The target is an ArsR family transcriptional regulatory protein from Archaeoglobus, possibly just one domain of it.

Target sequence: MDWQHRECSFYVVNLHSEGAKALAAELSSEVGLKILKELYRNPLSVMDLSANLEIPVSTVQYHVNRLLELGVIREAERKLGKRLRDVKTYVYDKEGIIFLNCPEPSGDTTKSE

Starting minibinder sequence: SNIYFVIVHFDDEPESDKEFFEELEERLQKNLDPDSEVISIKIPPNMSEEEVIELAKEVIKNR

Structure prediction before any mutation:
Amino acid sequence: MDWQHRECSFYVVNLHSEGAKALAAELSSEVGLKILKELYRNPLSVMDLSANLEIPVSTVQYHVNRLLELGVIREAERKLGKRLRDVKTYVYDKEGIIFLNCPEPSGDTTKSE
Amino acid sequence: SNIYFVIVHFDDEPESDKEFFEELEERLQKNLDPDSEVISIKIPPNMSEEEVIELAKEVIKNR
Repeated sequence: MDWQHRECSFYVVNLHSEGAKALAAELSSEVGLKILKELYRNPLSVMDLSANLEIPVSTVQYHVNRLLELGVIREAERKLGKRLRDVKTYVYDKEGIIFLNCPEPSGDTTKSE
Repeated sequence: SNIYFVIVHFDDEPESDKEFFEELEERLQKNLDPDSEVISIKIPPNMSEEEVIELAKEVIKNR
């Protein structure tokens, strides 16, 4: 899939969603924020992140798992030619993150019958 | 490469939500580097999610 398609899109976080506080905690963490910025339109593996940021692999993996679970980052194209084995990479490809407290999206479809 | 953090305050939001957003905003600004921005906007409660996203885009373009 073409992860290089640049859309002007945002990751939207409803305050009342189960993940909102966890996401706030990750973004308030220096490590979490560094990982997110390093992944901005730049697919990298956990090993790459660990090396680039000089952060232990286990710490990077923990934060990557959290960001994945929250949906902020996604798995990107695997590197099939690299040592013949696939290596998972991750990317943050949104322009930003919007925190709001809207009710469930039924409001965004109120004009439908 | 800039990452934008937009915090949307609805005029009728509960005090607890306001306190959460203020704490979040403070923590984000504490860890802010020059490439990232925290933007707070205040909007009326009837705005749809799509309208909020479009407003956020306009605010970012005017930065």

All structures and binding effects described here are computed predictions, and none has been measured.

Problem: The binder's F10, on its first strand, touches target N101 and C102, and L28, on its first helix, touches target L27. Is F10V+L28G predicted to strengthen, weaken or preserve binding?

Solution: It weakens binding greatly, by this estimate, and no reliable bound structure emerges. Both substitutions remove hydrophobic bulk, and glycine may also loosen the helix, but their effects cannot be separated. The starting sequence remains the working design.

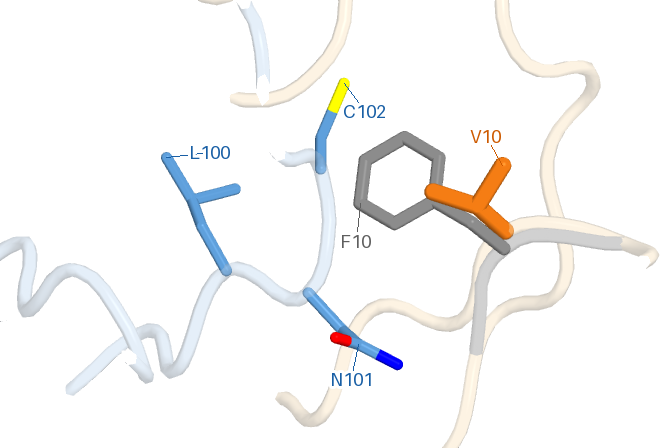
F10V beside target L100, N101 and C102, with the old side chain gray, the new one orange and target residues blue. Throughout, dashed lines are the polar contacts of just the one model drawn; the text follows the consensus of the predictions, so the two can differ.

Problem: Binder D17, on the first helix, touches target L15 and hydrogen-bonds to N101. Loop residue D35 grazes target K37, and I53, on the second helix, meets target V12 and I98. Would D17Y+D35I+I53L hurt the predicted grip?

Solution: Yes, it is expected to weaken binding severely, leaving no dependable placement on the target. Tyrosine may be too bulky here, though any of the three could be responsible. The design is dropped.

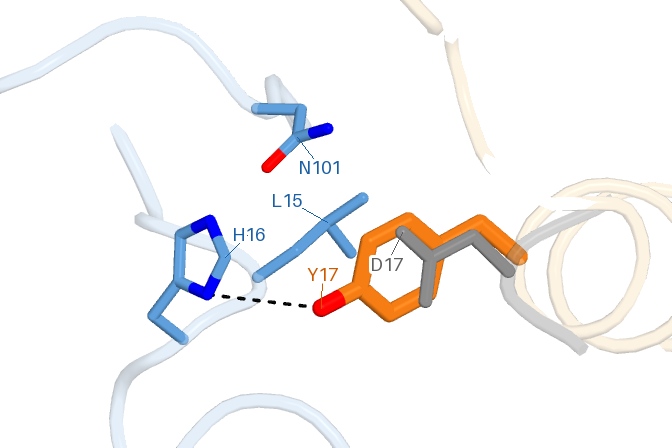
D17Y beside target L15, H16 and N101.

Problem: Binder F21, on the first helix, lies against target L15, F99, L100 and N101. Is predicted binding preserved in F21L?

Solution: Preserved and improved. Leucine keeps only the L15 contact, and binder D33 leaves target K37, but binder F5 gains target L36 and binder L28 gains target L33. Replacing the rigid ring may let the neighbors settle more comfortably. F21L enters the working design.

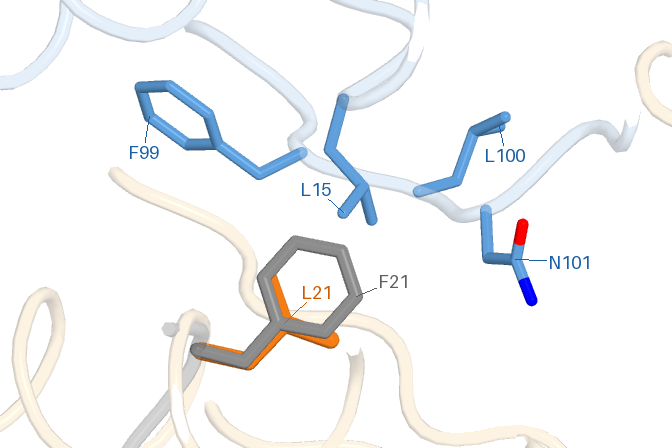
F21L beside target L15, F99, L100 and N101.

Problem: Binder N31, on the first helix, hydrogen-bonds to the backbone of target S28. What is the best estimate for N31L: stronger, weaker or preserved binding?

Solution: Preserved, by this estimate. Leucine rests against target S28, E30 and L33, and binder S1 picks up target Y40. The added packing may roughly repay the lost hydrogen bond. The working design is unchanged.

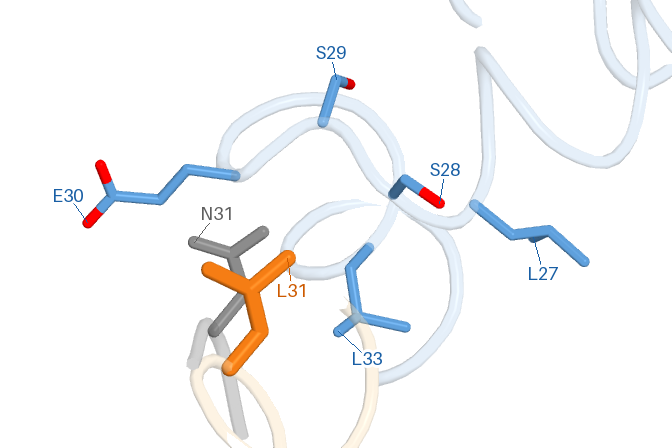
N31L beside target L27, S28, S29, E30 and L33.

Problem: Binder F10 now touches target N101, N31 still bonds to target S28, and I53 touches target F10 and V12. Would F10Y+N31L+I53V hurt the modelled grip?

Solution: No, it is predicted to improve it. Y10 reaches target N101 and C102, L31 covers target S28, S29, E30 and L33, and V53 shifts to target I98. Binder D17 loses its hydrogen bond to target N101. Since N31L alone changed little, the gain probably involves one or both of the other substitutions, perhaps through a better fit along the target's strands. All three are carried forward.

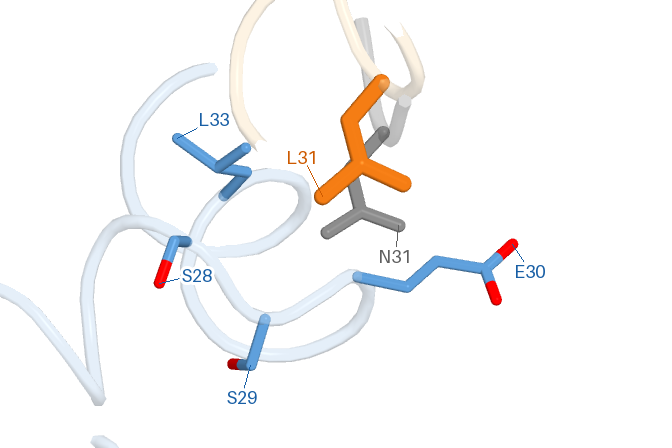
N31L beside target S28, S29, E30 and L33.

Problem: On the binder's first helix, F20 spans target L15, K21 and A24, while R27 leans on target S28. Is computed binding preserved in F20M+R27L?

Solution: No, it is predicted to fall. M20 holds only L15, and L27 still meets S28. Binder Y10, L28 and L31 also lose contacts. Flexible methionine may cover this patch less well than a flat ring, although losing arginine could matter too. Neither substitution is kept.

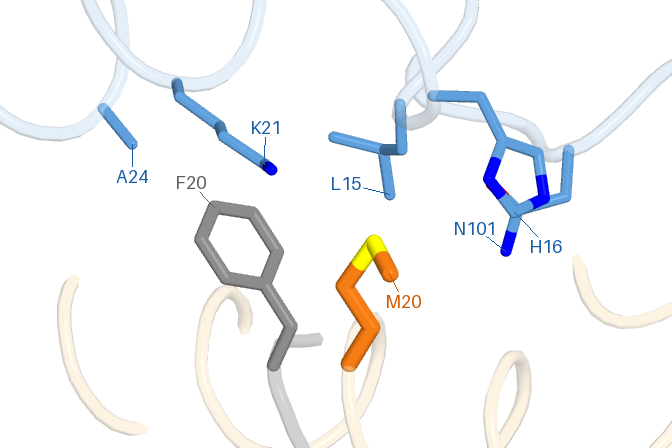
F20M beside target L15, H16, K21, A24 and N101.

Problem: Binder D17 touches target N101, and E49, on the second helix, touches target V12. Is D17V+E49V expected to strengthen, weaken or preserve binding?

Solution: It strengthens binding, by this estimate. V17 stays against N101, while V49 meets target V12, L100 and C102. That nonpolar patch plausibly suits valine better than a charged glutamate, though the two substitutions share the credit. Both join the working design.

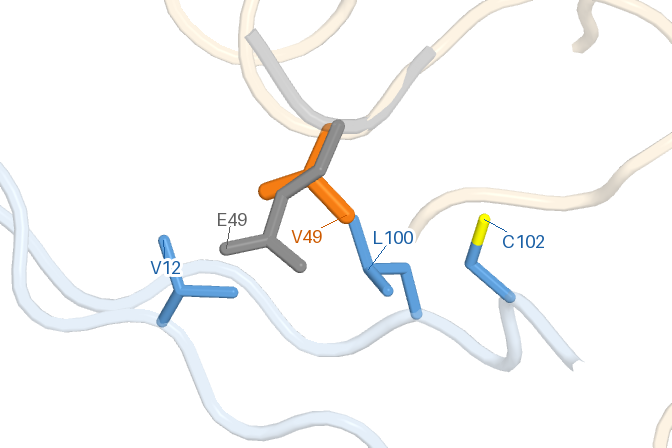
E49V beside target V12, L100 and C102.

Problem: Binder I60, late in the second helix, rests on target F10. Would I60L hurt the predicted grip?

Solution: No, binding should hold steady in the model. Leucine keeps F10 and adds target E95, so similarly sized hydrophobic side chains seem interchangeable here. The working design keeps I60.

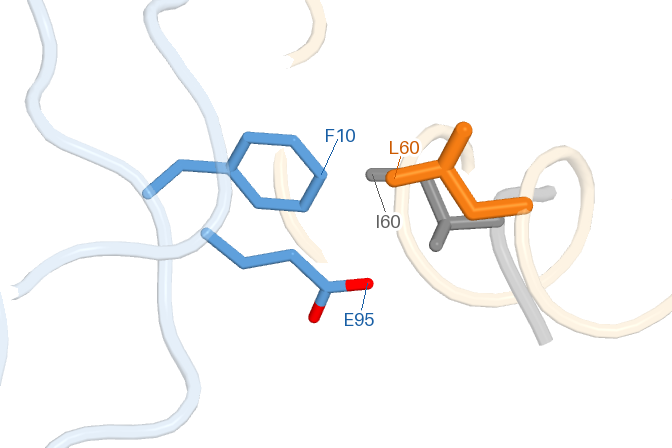
I60L beside target F10 and E95.

Problem: Binder L24, on the first helix, sits against target A24 and F99. Is predicted binding preserved in L24V?

Solution: Yes, essentially preserved. Valine gives up A24 but keeps F99, and binder L31 slips off target S28. Binder F5 and L21 now also reach target F99, which may compensate for the shorter side chain. L24 stays.

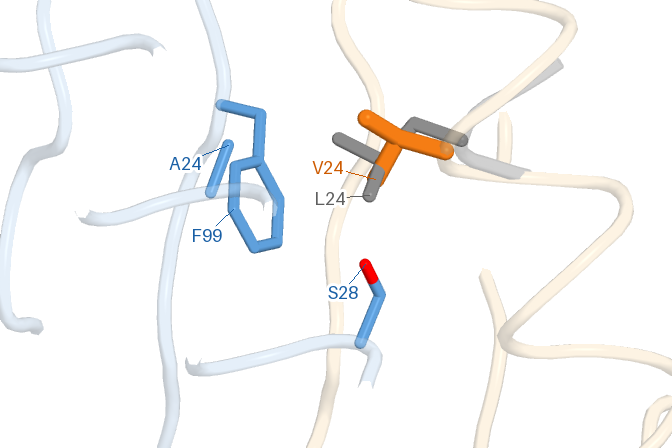
L24V beside target A24, S28 and F99.

Problem: Binder V17 touches target N101, L31 covers target S28, S29, E30 and L33, and V49 meets target V12, L100 and C102. Is V17A+L31H+V49E predicted to strengthen, weaken or preserve binding?

Solution: It weakens binding, by this estimate. A17 retains N101, but H31 only brushes S28, E30 and L33, and E49 keeps just V12. Thinner nonpolar packing at positions 31 and 49 is a likely cause, although no substitution is isolated. The design is set aside.

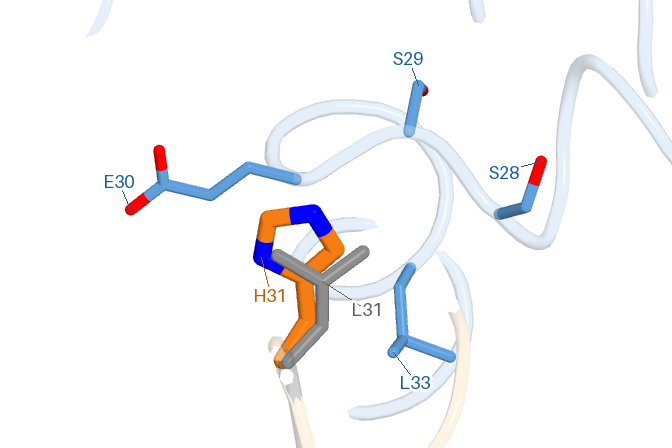
L31H beside target S28, S29, E30 and L33.

Problem: Binder N2, in the opening loop, makes only glancing contact with target Y40 and E95. Would N2M hurt the computed grip?

Solution: Yes, it is predicted to weaken binding. Methionine is just as loosely engaged, while binder I3, Y4 and L32 lose packing against target L36, E95 and L33, respectively. The contacts at position 2 do not explain this, though the adjoining strand may shift. N2 stays.

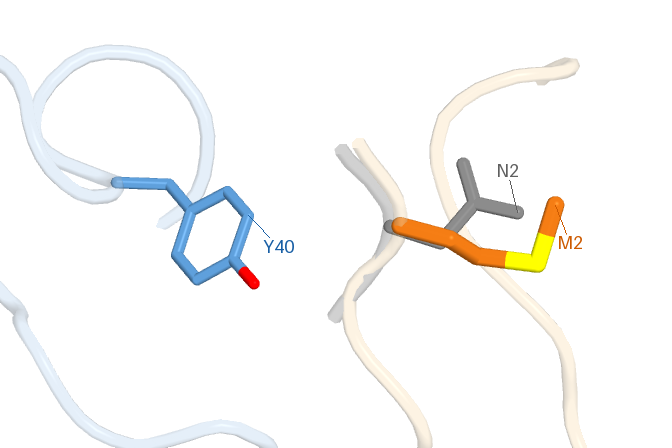
N2M beside target Y40.

Problem: Binder F5, on the first strand, nestles against target L33, L36 and I97, and L21 touches target L15. Is predicted binding preserved in F5D+L21R?

Solution: No, it is sharply reduced, and no credible complex is predicted. Both substitutions put a charge against hydrophobic side chains, where shedding water is probably costly. Either could be enough, and both are discarded.

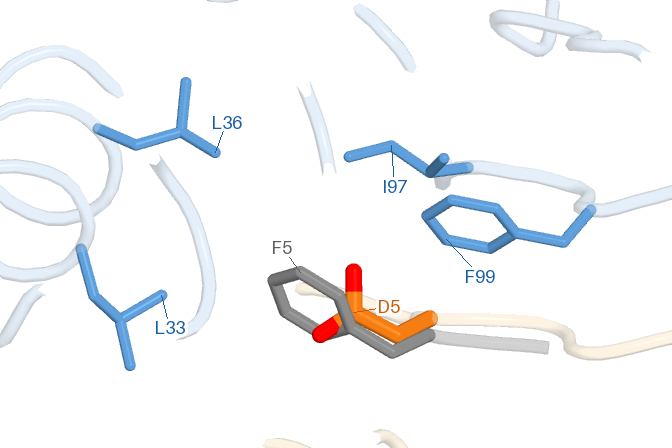
F5D beside target L33, L36, I97 and F99.

Problem: Binder N2 skims target Y40 and E95, and L28 now rests on target S28. Should N2Q+L28V be expected to strengthen, weaken or preserve binding?

Solution: It weakens binding, by this estimate. Q2 gains a backbone hydrogen bond to Y40 and V28 retains S28, but binder F5 loses target L36. Valine is shorter and less suited to helices than leucine, so it may disturb nearby packing, though N2Q could also contribute. The working design stands.

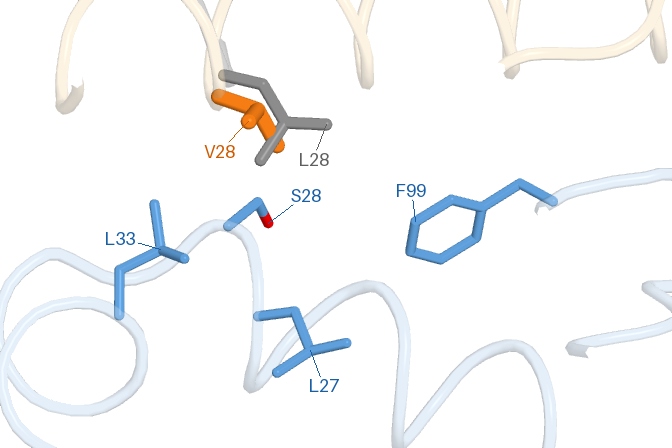
L28V beside target L27, S28, L33 and F99.

Problem: Binder L21 touches target L15, L24 meets target A24 and F99, and loop residue D33 lightly contacts target K37. Would L21V+L24A+D33E hurt the modelled grip?

Solution: Yes, it is predicted to weaken binding greatly, with no trustworthy bound arrangement. Shrinking two neighboring leucines may hollow out the helix's hydrophobic face, but a role for D33E cannot be excluded. None is carried forward.

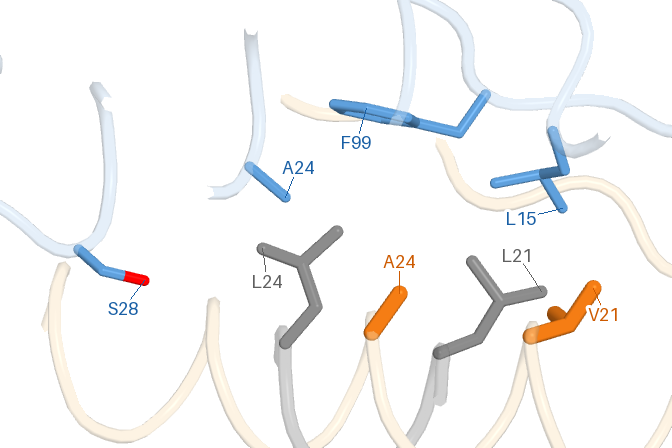
L24A and L21V beside target L15, A24, S28 and F99.

Problem: Binder I3, on the first strand, touches target L36, K37, Y40 and Y92. V6 forms backbone hydrogen bonds with target I97 and F99, and its side chain meets I98. Is predicted binding preserved in I3H+V6I?

Solution: Yes, essentially preserved. H3 trades L36 and K37 for target E95 and G96, keeps Y40 and Y92, and hydrogen-bonds to Y92. I6 retains valine's contacts. The new polar interaction may offset lost hydrophobic packing, while isoleucine suits a strand much as valine does. The working design does not change.

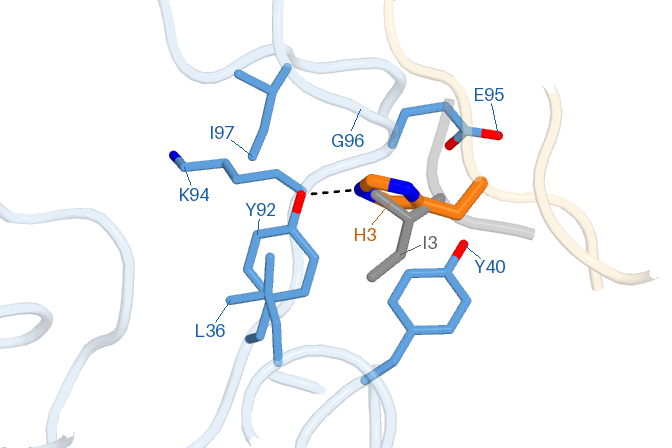
I3H beside target L36, Y40, Y92, K94, E95, G96 and I97.

Problem: Binder V6 pairs with target I97 and F99 and touches I98, Y10 lies on target N101 and C102, and D33 grazes target K37. Is V6F+Y10L+D33Q predicted to strengthen, weaken or preserve binding?

Solution: It weakens binding substantially, by this estimate. F6 keeps its contacts and adds target F10, L10 loses C102, and Q33 remains peripheral. Binder V49 loses target L100, and binder L31 loses target L33. Crowding at position 6 or the missing ring at position 10 may unsettle the fit, but the contacts do not single out a cause. The design is dropped.

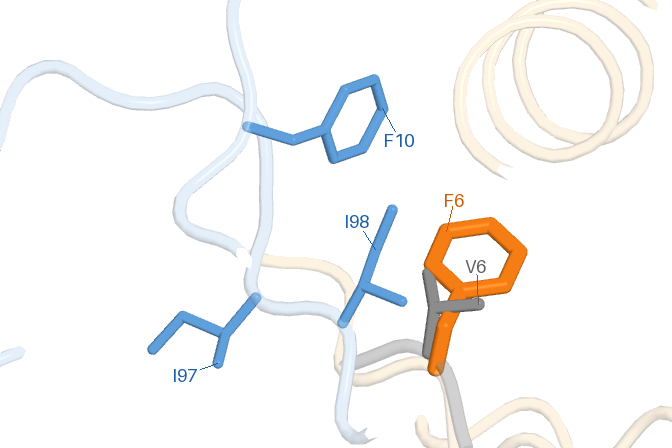
V6F beside target F10, I97 and I98.

Problem: Binder R27 now both touches and hydrogen-bonds to target S28, and loop residue L32 rests on target L33. Would R27M+L32Q hurt the predicted grip?

Solution: Yes, it is expected to weaken binding greatly. M27 touches S28 without the hydrogen bond, and Q32 makes no lasting target contact. Binder Y10 and L31 also lose contacts, though binder D33 regains target K37. Giving up a polar anchor and a hydrophobic contact together may loosen this end of the helix. Both substitutions are discarded.

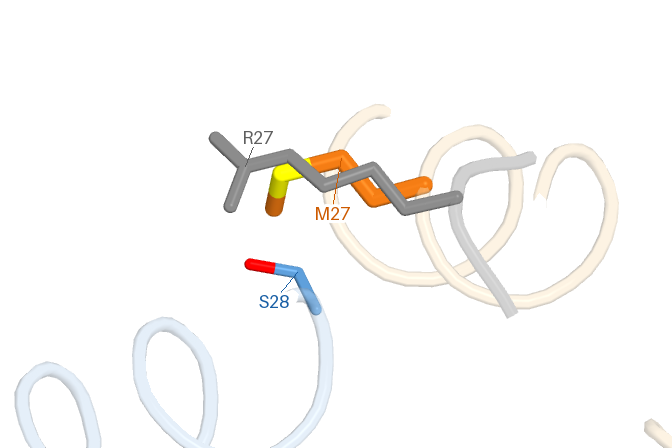
R27M beside target S28.

Problem: Binder M47, in a loop, just reaches target C102, and K57, on the second helix, lies against target C8 and F10. Is computed binding preserved in M47T+K57W?

Solution: Yes, essentially preserved in the prediction. T47 has no persistent contact, and W57 keeps only C8. Binder Y4 and L31 each lose some packing. These positions may be peripheral enough to tolerate change, but neither substitution is adopted.

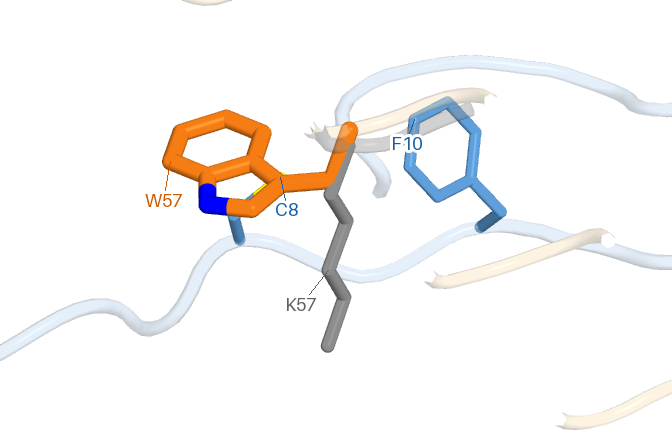
K57W beside target C8 and F10.

The best design overall carries F10Y+D17V+F21L+N31L+E49V+I53V. It is predicted to bind far better than the start, and its interface is modelled with confidence.

Final sequence: SNIYFVIVHYDDEPESVKEFLEELEERLQKLLDPDSEVISIKIPPNMSVEEVVELAKEVIKNR

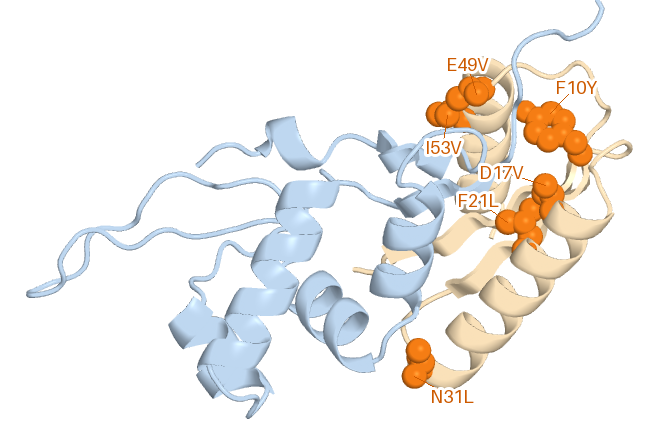
The final complex, with the target pale blue, the binder pale orange and side chains that differ from the start shown as orange spheres.

The predictions favor a binder strand that pairs with the target's, through backbone hydrogen bonds from binder Y4, V6 and V8 to target E95, I97 and F99. Along that strand, they favor a large hydrophobic residue at position 5 against target L33, L36 and I97, valine or isoleucine at 6, and an aromatic ring at 10 beside target N101 and C102. Position 3 appears to accept isoleucine or histidine.

On the binder's first helix, the favored face has valine at 17, phenylalanine at 20, leucine at 21 by target L15, and leucine or valine at 24 against target F99. R27, L28 and L31, followed by loop residue L32, cover the target surface from S28 to L33. On the second helix, valines at 49 and 53 suit the patch formed by target V12, I98, L100 and C102, while isoleucine or leucine at 60 meets target F10.

The predictions argue against charges facing these hydrophobic patches, shrinking several interface residues at once, losing binder R27 and L32 together, and methionine at position 2. Most of these preferences come from combined substitutions, so the evidence for any one position is tentative. The clearest single gain, F21L, suggests that a good fit matters more than how much of the target one side chain touches.